The target was a GntR family transcriptional regulator from a Planctomycetota bacterium.

Target sequence: MLLRVDPRSGEPLFEQLVFQVKRAVAEGTLSSGDKLPSVRELARQLSINPNTVVRAIETLERDGVIVRRQGAGCFVSDRPSELAAKERRTRLERLVTKAVTEAFHLGFGPLEIREAMEQRLDALDVKQRKTR

Starting binder sequence: MTFEELKAKAERLMKRFRESGNRSQLEFVIRIYEFARDDPDDIELGLEMLEQIEREADEEESQ

Folding the sequences together gives this model.
């Protein structure tokens, strides 16, 4: 798995790392039970401060994306089994509302938003089928 | 560079920062202890980070 961060993107480096791990899980390049690289390895690979990596790992754990196993490291969790169906639906609705609202502020309309969403869903579905 | 060496230094720094009221450094030392406890590959890095925290704290006291 090749991770990259861009110090000039305007986004905090730890948020970039969190997003890239979440995307790898969604795309299937990281699966439930896979081990993440150590803090040392991630900081070395990305040439970033270990404190940034620690913060990213804490965020991923709080979000339920990973679990820590003492003495063995951090592993990708099976998040869907940990939440009630109503809570998952509420989170989905909030995410979609935020995305649509921000797309509107950028000047996009409903057809453009639908097309963008369909393209992202198609990309994820194709990747998941290939990693099977 | 063993986990027991890291643990001993972390405990000393936790006591030091708790007594001085330096909550931000206390929390940071706790985080270093936790990631080194969780993954043996991180023990050496954790110890290096604790040593730097100790040096910085010693320098502040000498000013």
């Amino acid at each position: 798995m090749l991770l990259r961060v861009d110090p000039r993107s305007g986004e905090p480096l730890f948020e970039q790392l969190v997003f890239q791990v979440k995307r790898a899980v969604a795309e299937g390049t990281l699966s439930s039970g896979d081990k993440l690289p150590s803090v040392r390895e991630l900081a070395r690979q990305l040439s970033i401060n270990p404190n940034t990596v620690v913060r990213a790992i804490e965020t991923l754990e709080r979000d339920g994306v990973i679990v820590r196993r003492q003495g063995a490291g951090c592993f990708v969790s099976d998040r869907p089994s940990e939440l009630a169906a109503k809570e998952r639906r509420t989170r989905l609705e909030r995410l979609v509302t935020k995305a649509v609202t921000e797309a509107f502020h950028l000047g996009f309309g409903p057809l453009e938003i639908r097309e963008a969403m369909e393209q992202r869903l198609d990309a994820l579905d194709v990747k998941q089928r290939k990693t099977r | 560079m063993t986990f027991e060496e890291l643990k001993a230094k972390a405990e000393r720094l936790m006591k030091r920062f708790r007594e001085s009221g330096n909550r931000s450094q206390l929390e940071f030392v706790i985080r270093i202890y936790e990631f080194a406890r969780d993954d043996p590959d991180d023990i050496e890095l954790g110890l290096e980070m604790l040593e730097q925290i100790e040096r910085e704290a010693d320098e502040e006291e000498s000013q």

All structures and effects on binding described here were computed, and none was measured.

The first step was E34K+D39E, in the binder's second helix and the loop after it. The starting design had no reliable placement on the target, so neither old residue had assignable contacts. The variant scored below the start, which remained the baseline. It could not be placed reliably either, leaving no structural explanation.

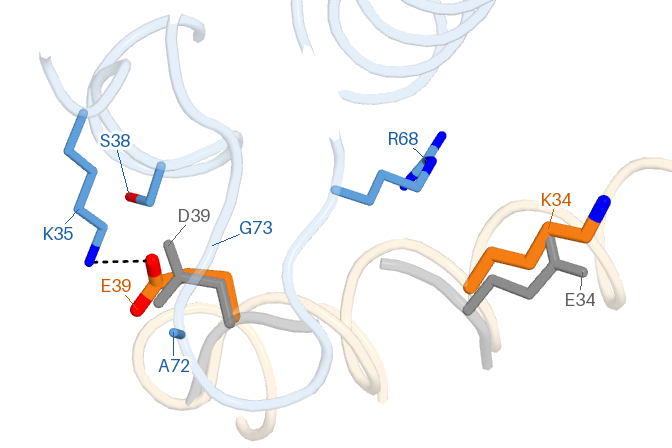
E34K+D39E near target K35, S38, R68, A72 and G73, with old side chains in gray, new ones in orange and target residues in blue. Each close-up shows one of several predicted models, with close polar atoms joined by dashes; the description keeps to bonds found in a majority of the models.

Step two, D42N, removed a charge from the third helix, again at a residue with no assignable partner. Predicted binding was weaker. The binder still had no settled position, so contacts could not say why.

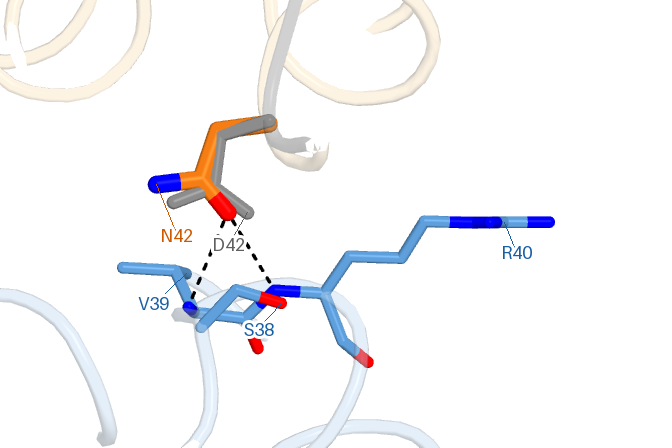
D42N beside target S38, V39 and R40.

Next, R37P replaced a second-helix arginine whose contacts were equally uncertain. This scored below the baseline, and the docking stayed unresolved. Proline lacks a backbone NH and may have disturbed the end of the helix.

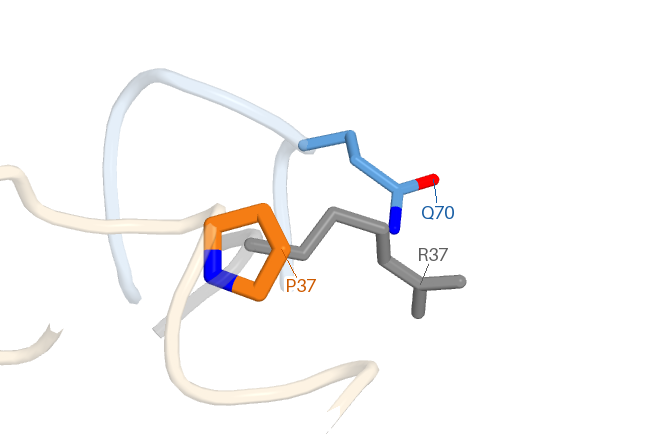
R37P with target Q70.

In step four, D39S put a small neutral side chain in place of the loop aspartate, which had no defined partner. Predicted binding weakened, with no trustworthy complex to explain it.

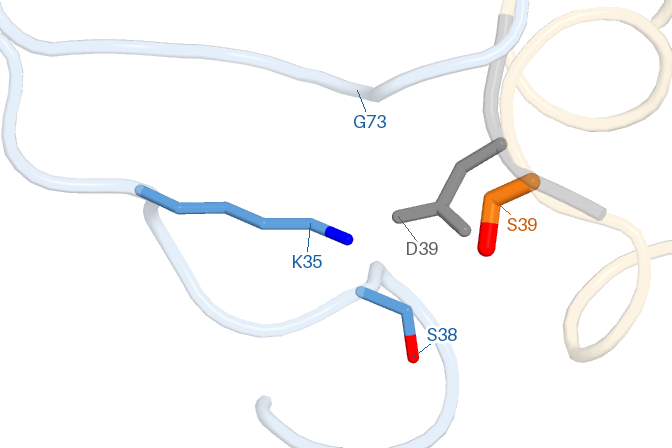
D39S near target K35, S38 and G73.

Step five, D38A, changed the last residue of the second helix, another aspartate without assignable contacts. It scored above the start and became the baseline. The binder now had a credible docking, with A38 resting against target R68 and making backbone-to-backbone hydrogen bonds with target G71, A72 and G73. Such a close approach probably suits a small neutral side chain, whereas a carboxylate would have to shed water near backbone carbonyls.

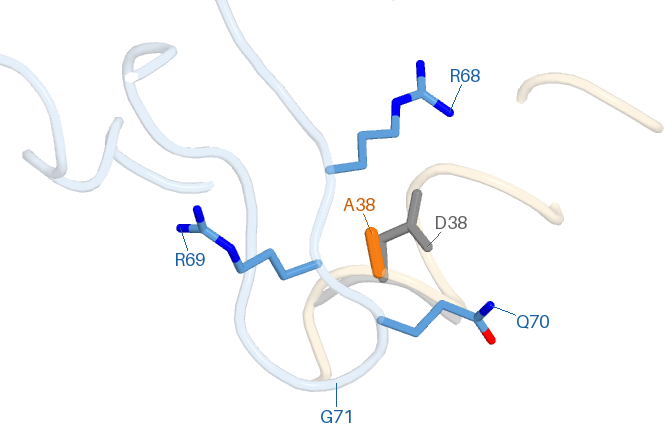
D38A alongside target R68, R69, Q70 and G71.

On that baseline, F35W enlarged a second-helix ring that lay against target V39 and V54. Predicted binding was far weaker. The docking became uncertain again, and a likely reading is that the indole was too bulky for the space by the two valines.

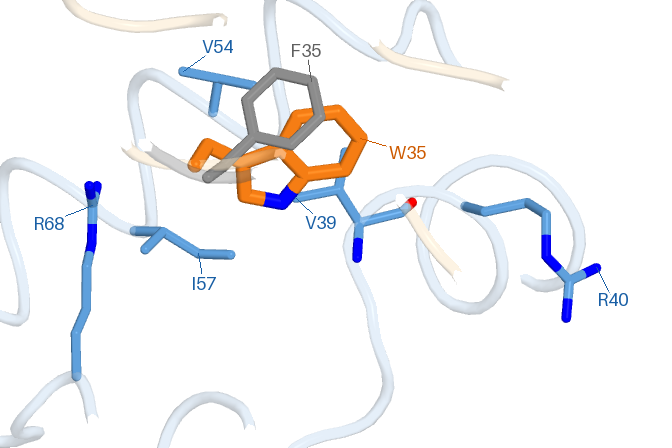
F35W laid onto the earlier design's pose, with target V39, R40, V54, I57 and R68.

Step seven was D39E+D42I. Binder D39 had formed a salt bridge with target K35 and touched G73, while binder D42 had sat against target S38 and V39 and hydrogen-bonded to the backbone of V39 and R40. The pair scored far below the baseline and lost the defined docking. Isoleucine cannot make those side-chain hydrogen bonds, which makes it a plausible cause, though the longer acid at 39 may have contributed.

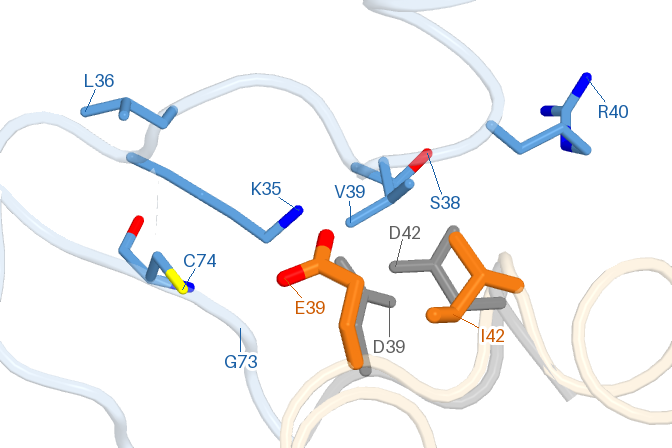
D39E+D42I superimposed on the earlier pose, among target residues including K35, S38, V39, R40 and G73.

D41T followed, in the third helix. Binder D41 had hydrogen-bonded to target S38 and paired with target R40, while also lying near the like charge of target E41. The result was much weaker predicted binding, with no dependable placement. Losing the salt bridge probably cost more than any relief of repulsion returned.

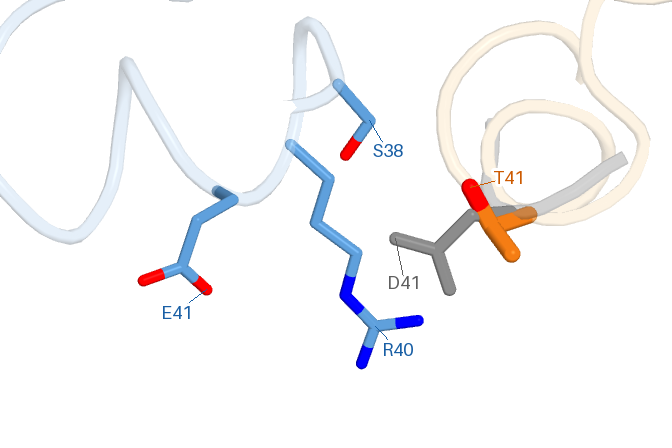
D41T with target S38, R40 and E41.

Step nine, R31V+R37D, replaced two second-helix arginines. R31 had touched target V54 and formed a salt bridge with E58; R37 had hydrogen-bonded to target Q70 and, backbone to backbone, to G71. The variant scored about level with the baseline and was not kept. V31 retained the V54 contact, D37 preserved the interactions with Q70 and G71, and binder F28 gained contact with target V54. The salt bridge therefore seemed dispensable, or its loss was offset.

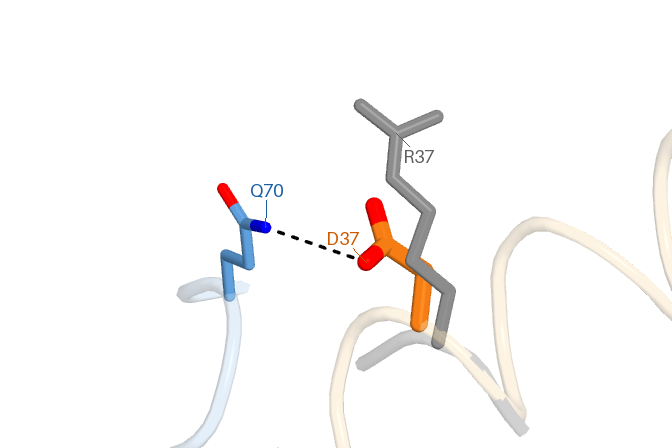
R37D next to target Q70.

In step ten, M1P+F35M changed the N-terminal residue, which had no persistent target contact, and the phenylalanine against target V39 and V54. Predicted binding was stronger, and both mutations were carried forward. P1 likewise found no lasting partner, while M35 touched V39 alone. A flexible methionine may fit there more easily than a ring, although its effect was not separated from that of the proline.

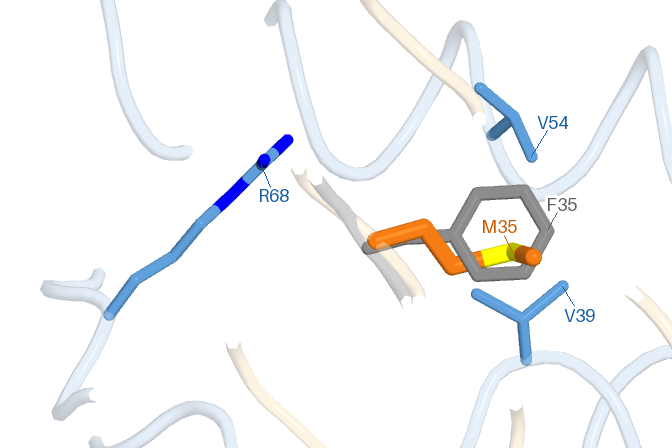
F35M near target V39, V54 and R68.

Then came R37I+D41S. Binder R37 had leaned on target Q70 and bonded to the G71 backbone, and binder D41 had engaged target S38 and R40. This variant fell far below the baseline and could not be docked with confidence. As with threonine, serine at 41 gave up the charge that paired with R40, though a β-branched isoleucine at 37 might also have unsettled the helix end.

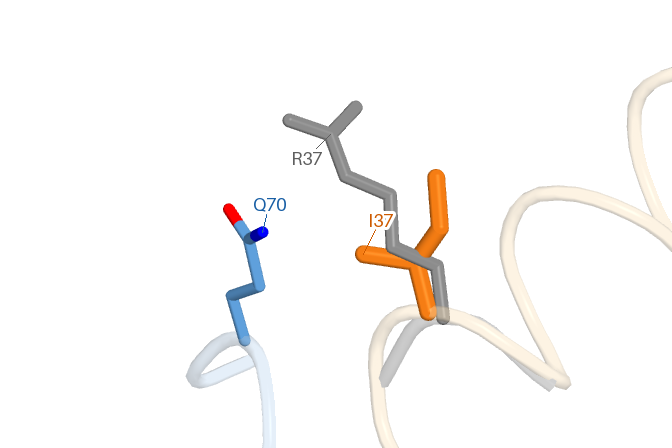
R37I beside target Q70.

Step twelve, R31A+R37Q, returned to the two arginines, the first contacting target V54 and E58, the second target Q70 and G71. It scored above the baseline and replaced it. A31 touched E58 without a salt bridge, Q37 kept its predecessor's contacts, and binder E34 now lay close to the like charge of target E61. These contacts do not readily explain the gain, and neither mutation was tested alone.

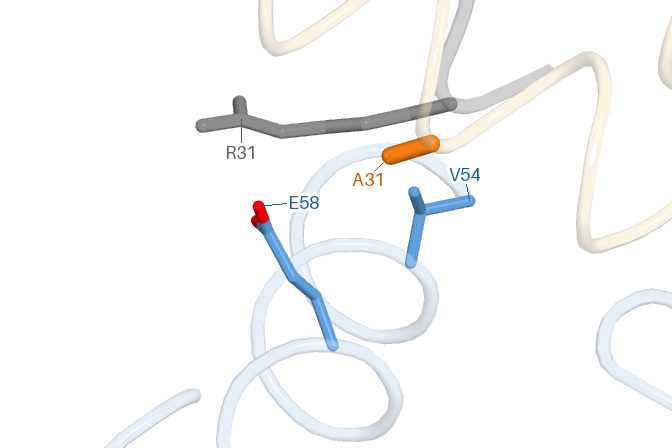
R31A with target V54 and E58.

D42E next added a methylene to the aspartate that nestled against target S38 and V39 and bonded to the backbone of V39 and R40. Predicted binding was far weaker, and the placement became unreliable. Since the charge was unchanged, the position apparently depended on geometry, with aspartate holding its carboxylate at a suitable distance from the target backbone.

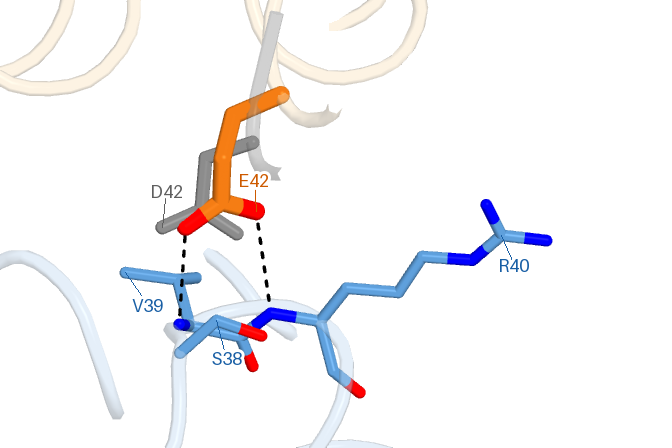
D42E alongside target S38, V39 and R40.

Step fourteen, E34R, reversed the charge of a second-helix residue that sat near target E61 and hydrogen-bonded through its backbone to target R68. Predicted binding strengthened, and this became the baseline. R34 formed salt bridges with target E58 and E61 and lay against R68, despite their shared charge. Turning an acidic repulsion into attraction probably outweighed that penalty. The earlier lysine here had come with D39E in a binder lacking a settled docking, so it was a poor test of positive charge.

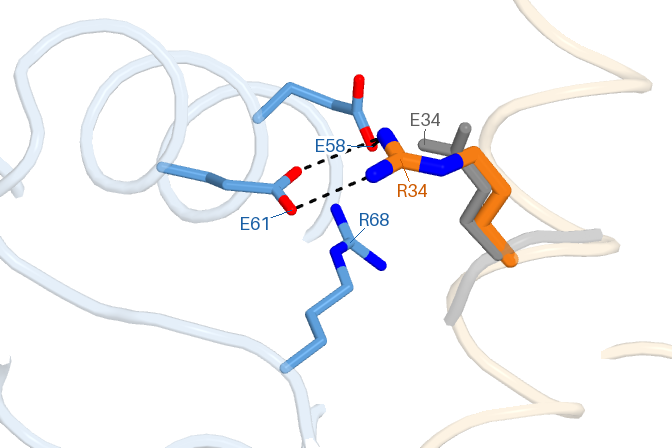
E34R among target E58, E61 and R68.

E27Q+I30R then altered two residues earlier in the second helix, neither in regular contact with the target. Predicted binding was essentially unchanged, and the baseline stayed. Q27 and R30 made no lasting contacts either, which probably explains the indifference.

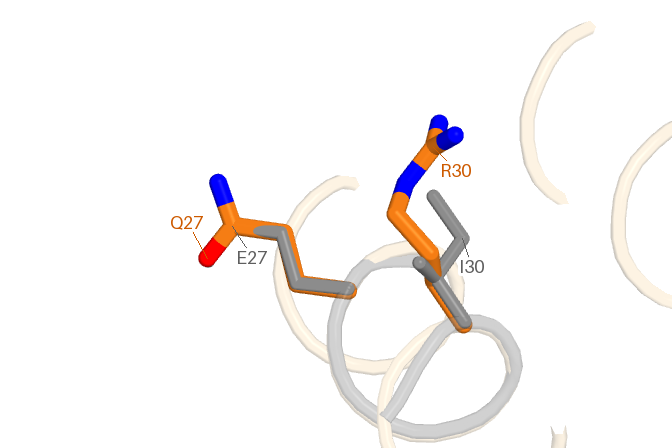
E27Q+I30R, with no target residue close enough to draw.

Step sixteen, M35F+A38D, restored two starting residues. Binder M35 had touched target V39, and A38 had met target R68 and the backbone from G71 to G73. The design scored far below the baseline and no longer had a clear docking. Phenylalanine at 35 had been compatible with docking after step five, so the aspartate at 38 was the likelier cause.

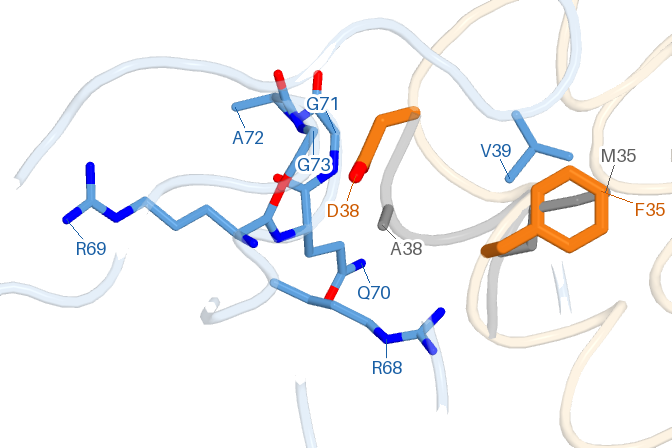
M35F+A38D laid onto the earlier pose, with target V39 and R68 through G73.

Step seventeen was F28I+L45D. F28, in the second helix, had rested on target N51 and V54, and L45, in the third, on target V39, R40 and P50. Predicted binding was much weaker, and no reliable complex emerged. Putting a carboxylate on a largely nonpolar patch was probably costly even with R40 nearby, but loss of the aromatic ring could also have mattered.

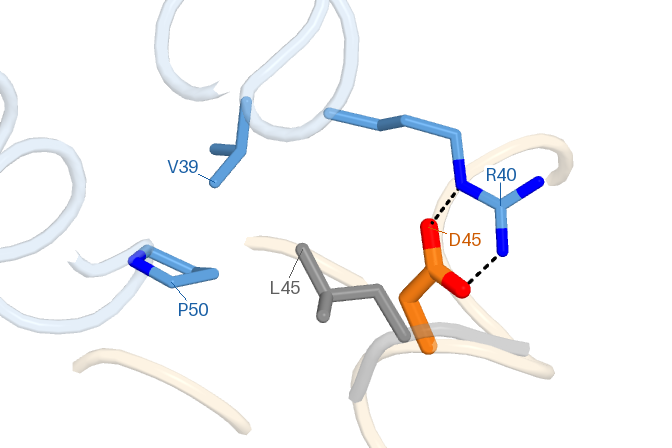
L45D near target V39, R40 and P50.

M35W+Q37Y put large aromatics where the methionine had touched target V39 and the glutamine had engaged target Q70 and G71. It scored far below the baseline, leaving the binder's position uncertain. This echoed F35W and again suggested limited room at 35, although the tyrosine's share was unknown.

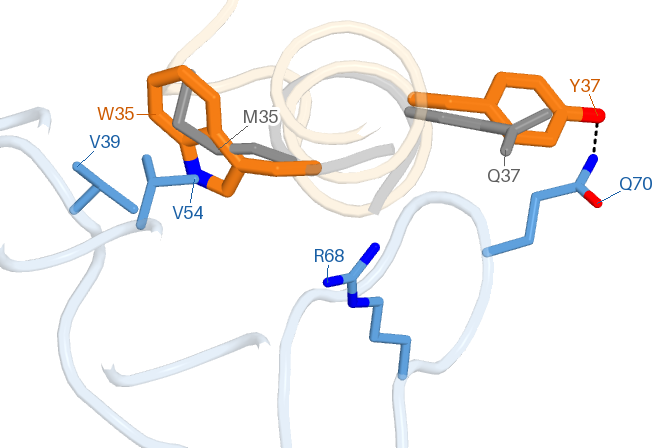
M35W+Q37Y with target V39, V54, R68 and Q70.

Step nineteen, F28E+A31D, introduced acids where F28 had contacted target N51 and V54 and A31 had contacted target E58. Predicted binding was weaker, so neither was kept. The binder still docked, but E28 had no consistent partner and D31 lay against V54. The lost aromatic packing and the added negative charge near V54 and E58 were both plausible causes.

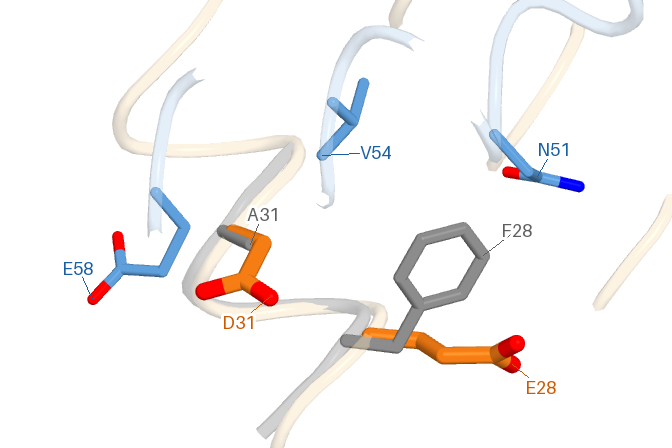
F28E+A31D beside target N51, V54 and E58.

The best design was the baseline set at step fourteen, carrying M1P+R31A+E34R+F35M+R37Q+D38A. It scored far above the start and had a confidently predicted interface.

Final binder sequence: PTFEELKAKAERLMKRFRESGNRSQLEFVIAIYRMAQADPDDIELGLEMLEQIEREADEEESQ

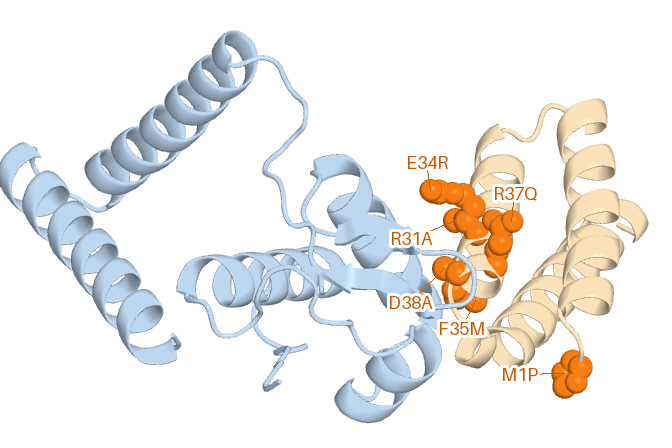
The whole final complex, with the target in pale blue, the binder in pale orange and side chains that differ from the start as orange spheres.

For this target, the predictions favor a binder whose second helix ends snugly against the target backbone from G71 to G73, with a small neutral alanine at binder position 38. They also favor keeping the aspartates that follow: binder D39 facing target K35, D41 facing target S38 and R40, and D42 bonding to the backbone of target V39 and R40. The evidence is cleanest for 41 and 42, where single mutations erased the confident docking, even a charge-conserving glutamate at 42.

Alongside these, the predictions favor nonpolar side chains over target V39, P50, N51 and V54, supplied by binder F28, M35, L45 and the never-mutated M49, and an arginine at 34 to reach target E58 and E61. Binder position 31 can be small and neutral, and 37 accommodated the polar arginine, aspartate and glutamine while keeping its backbone bond to target G71. The things to avoid are aspartate at 38, tryptophan at 35, and replacement of D41 or D42. Acids at 28, 31 or 45, isoleucine at 28, and isoleucine or tyrosine at 37 also accompanied weaker predicted binding, but each was tested only together with another mutation.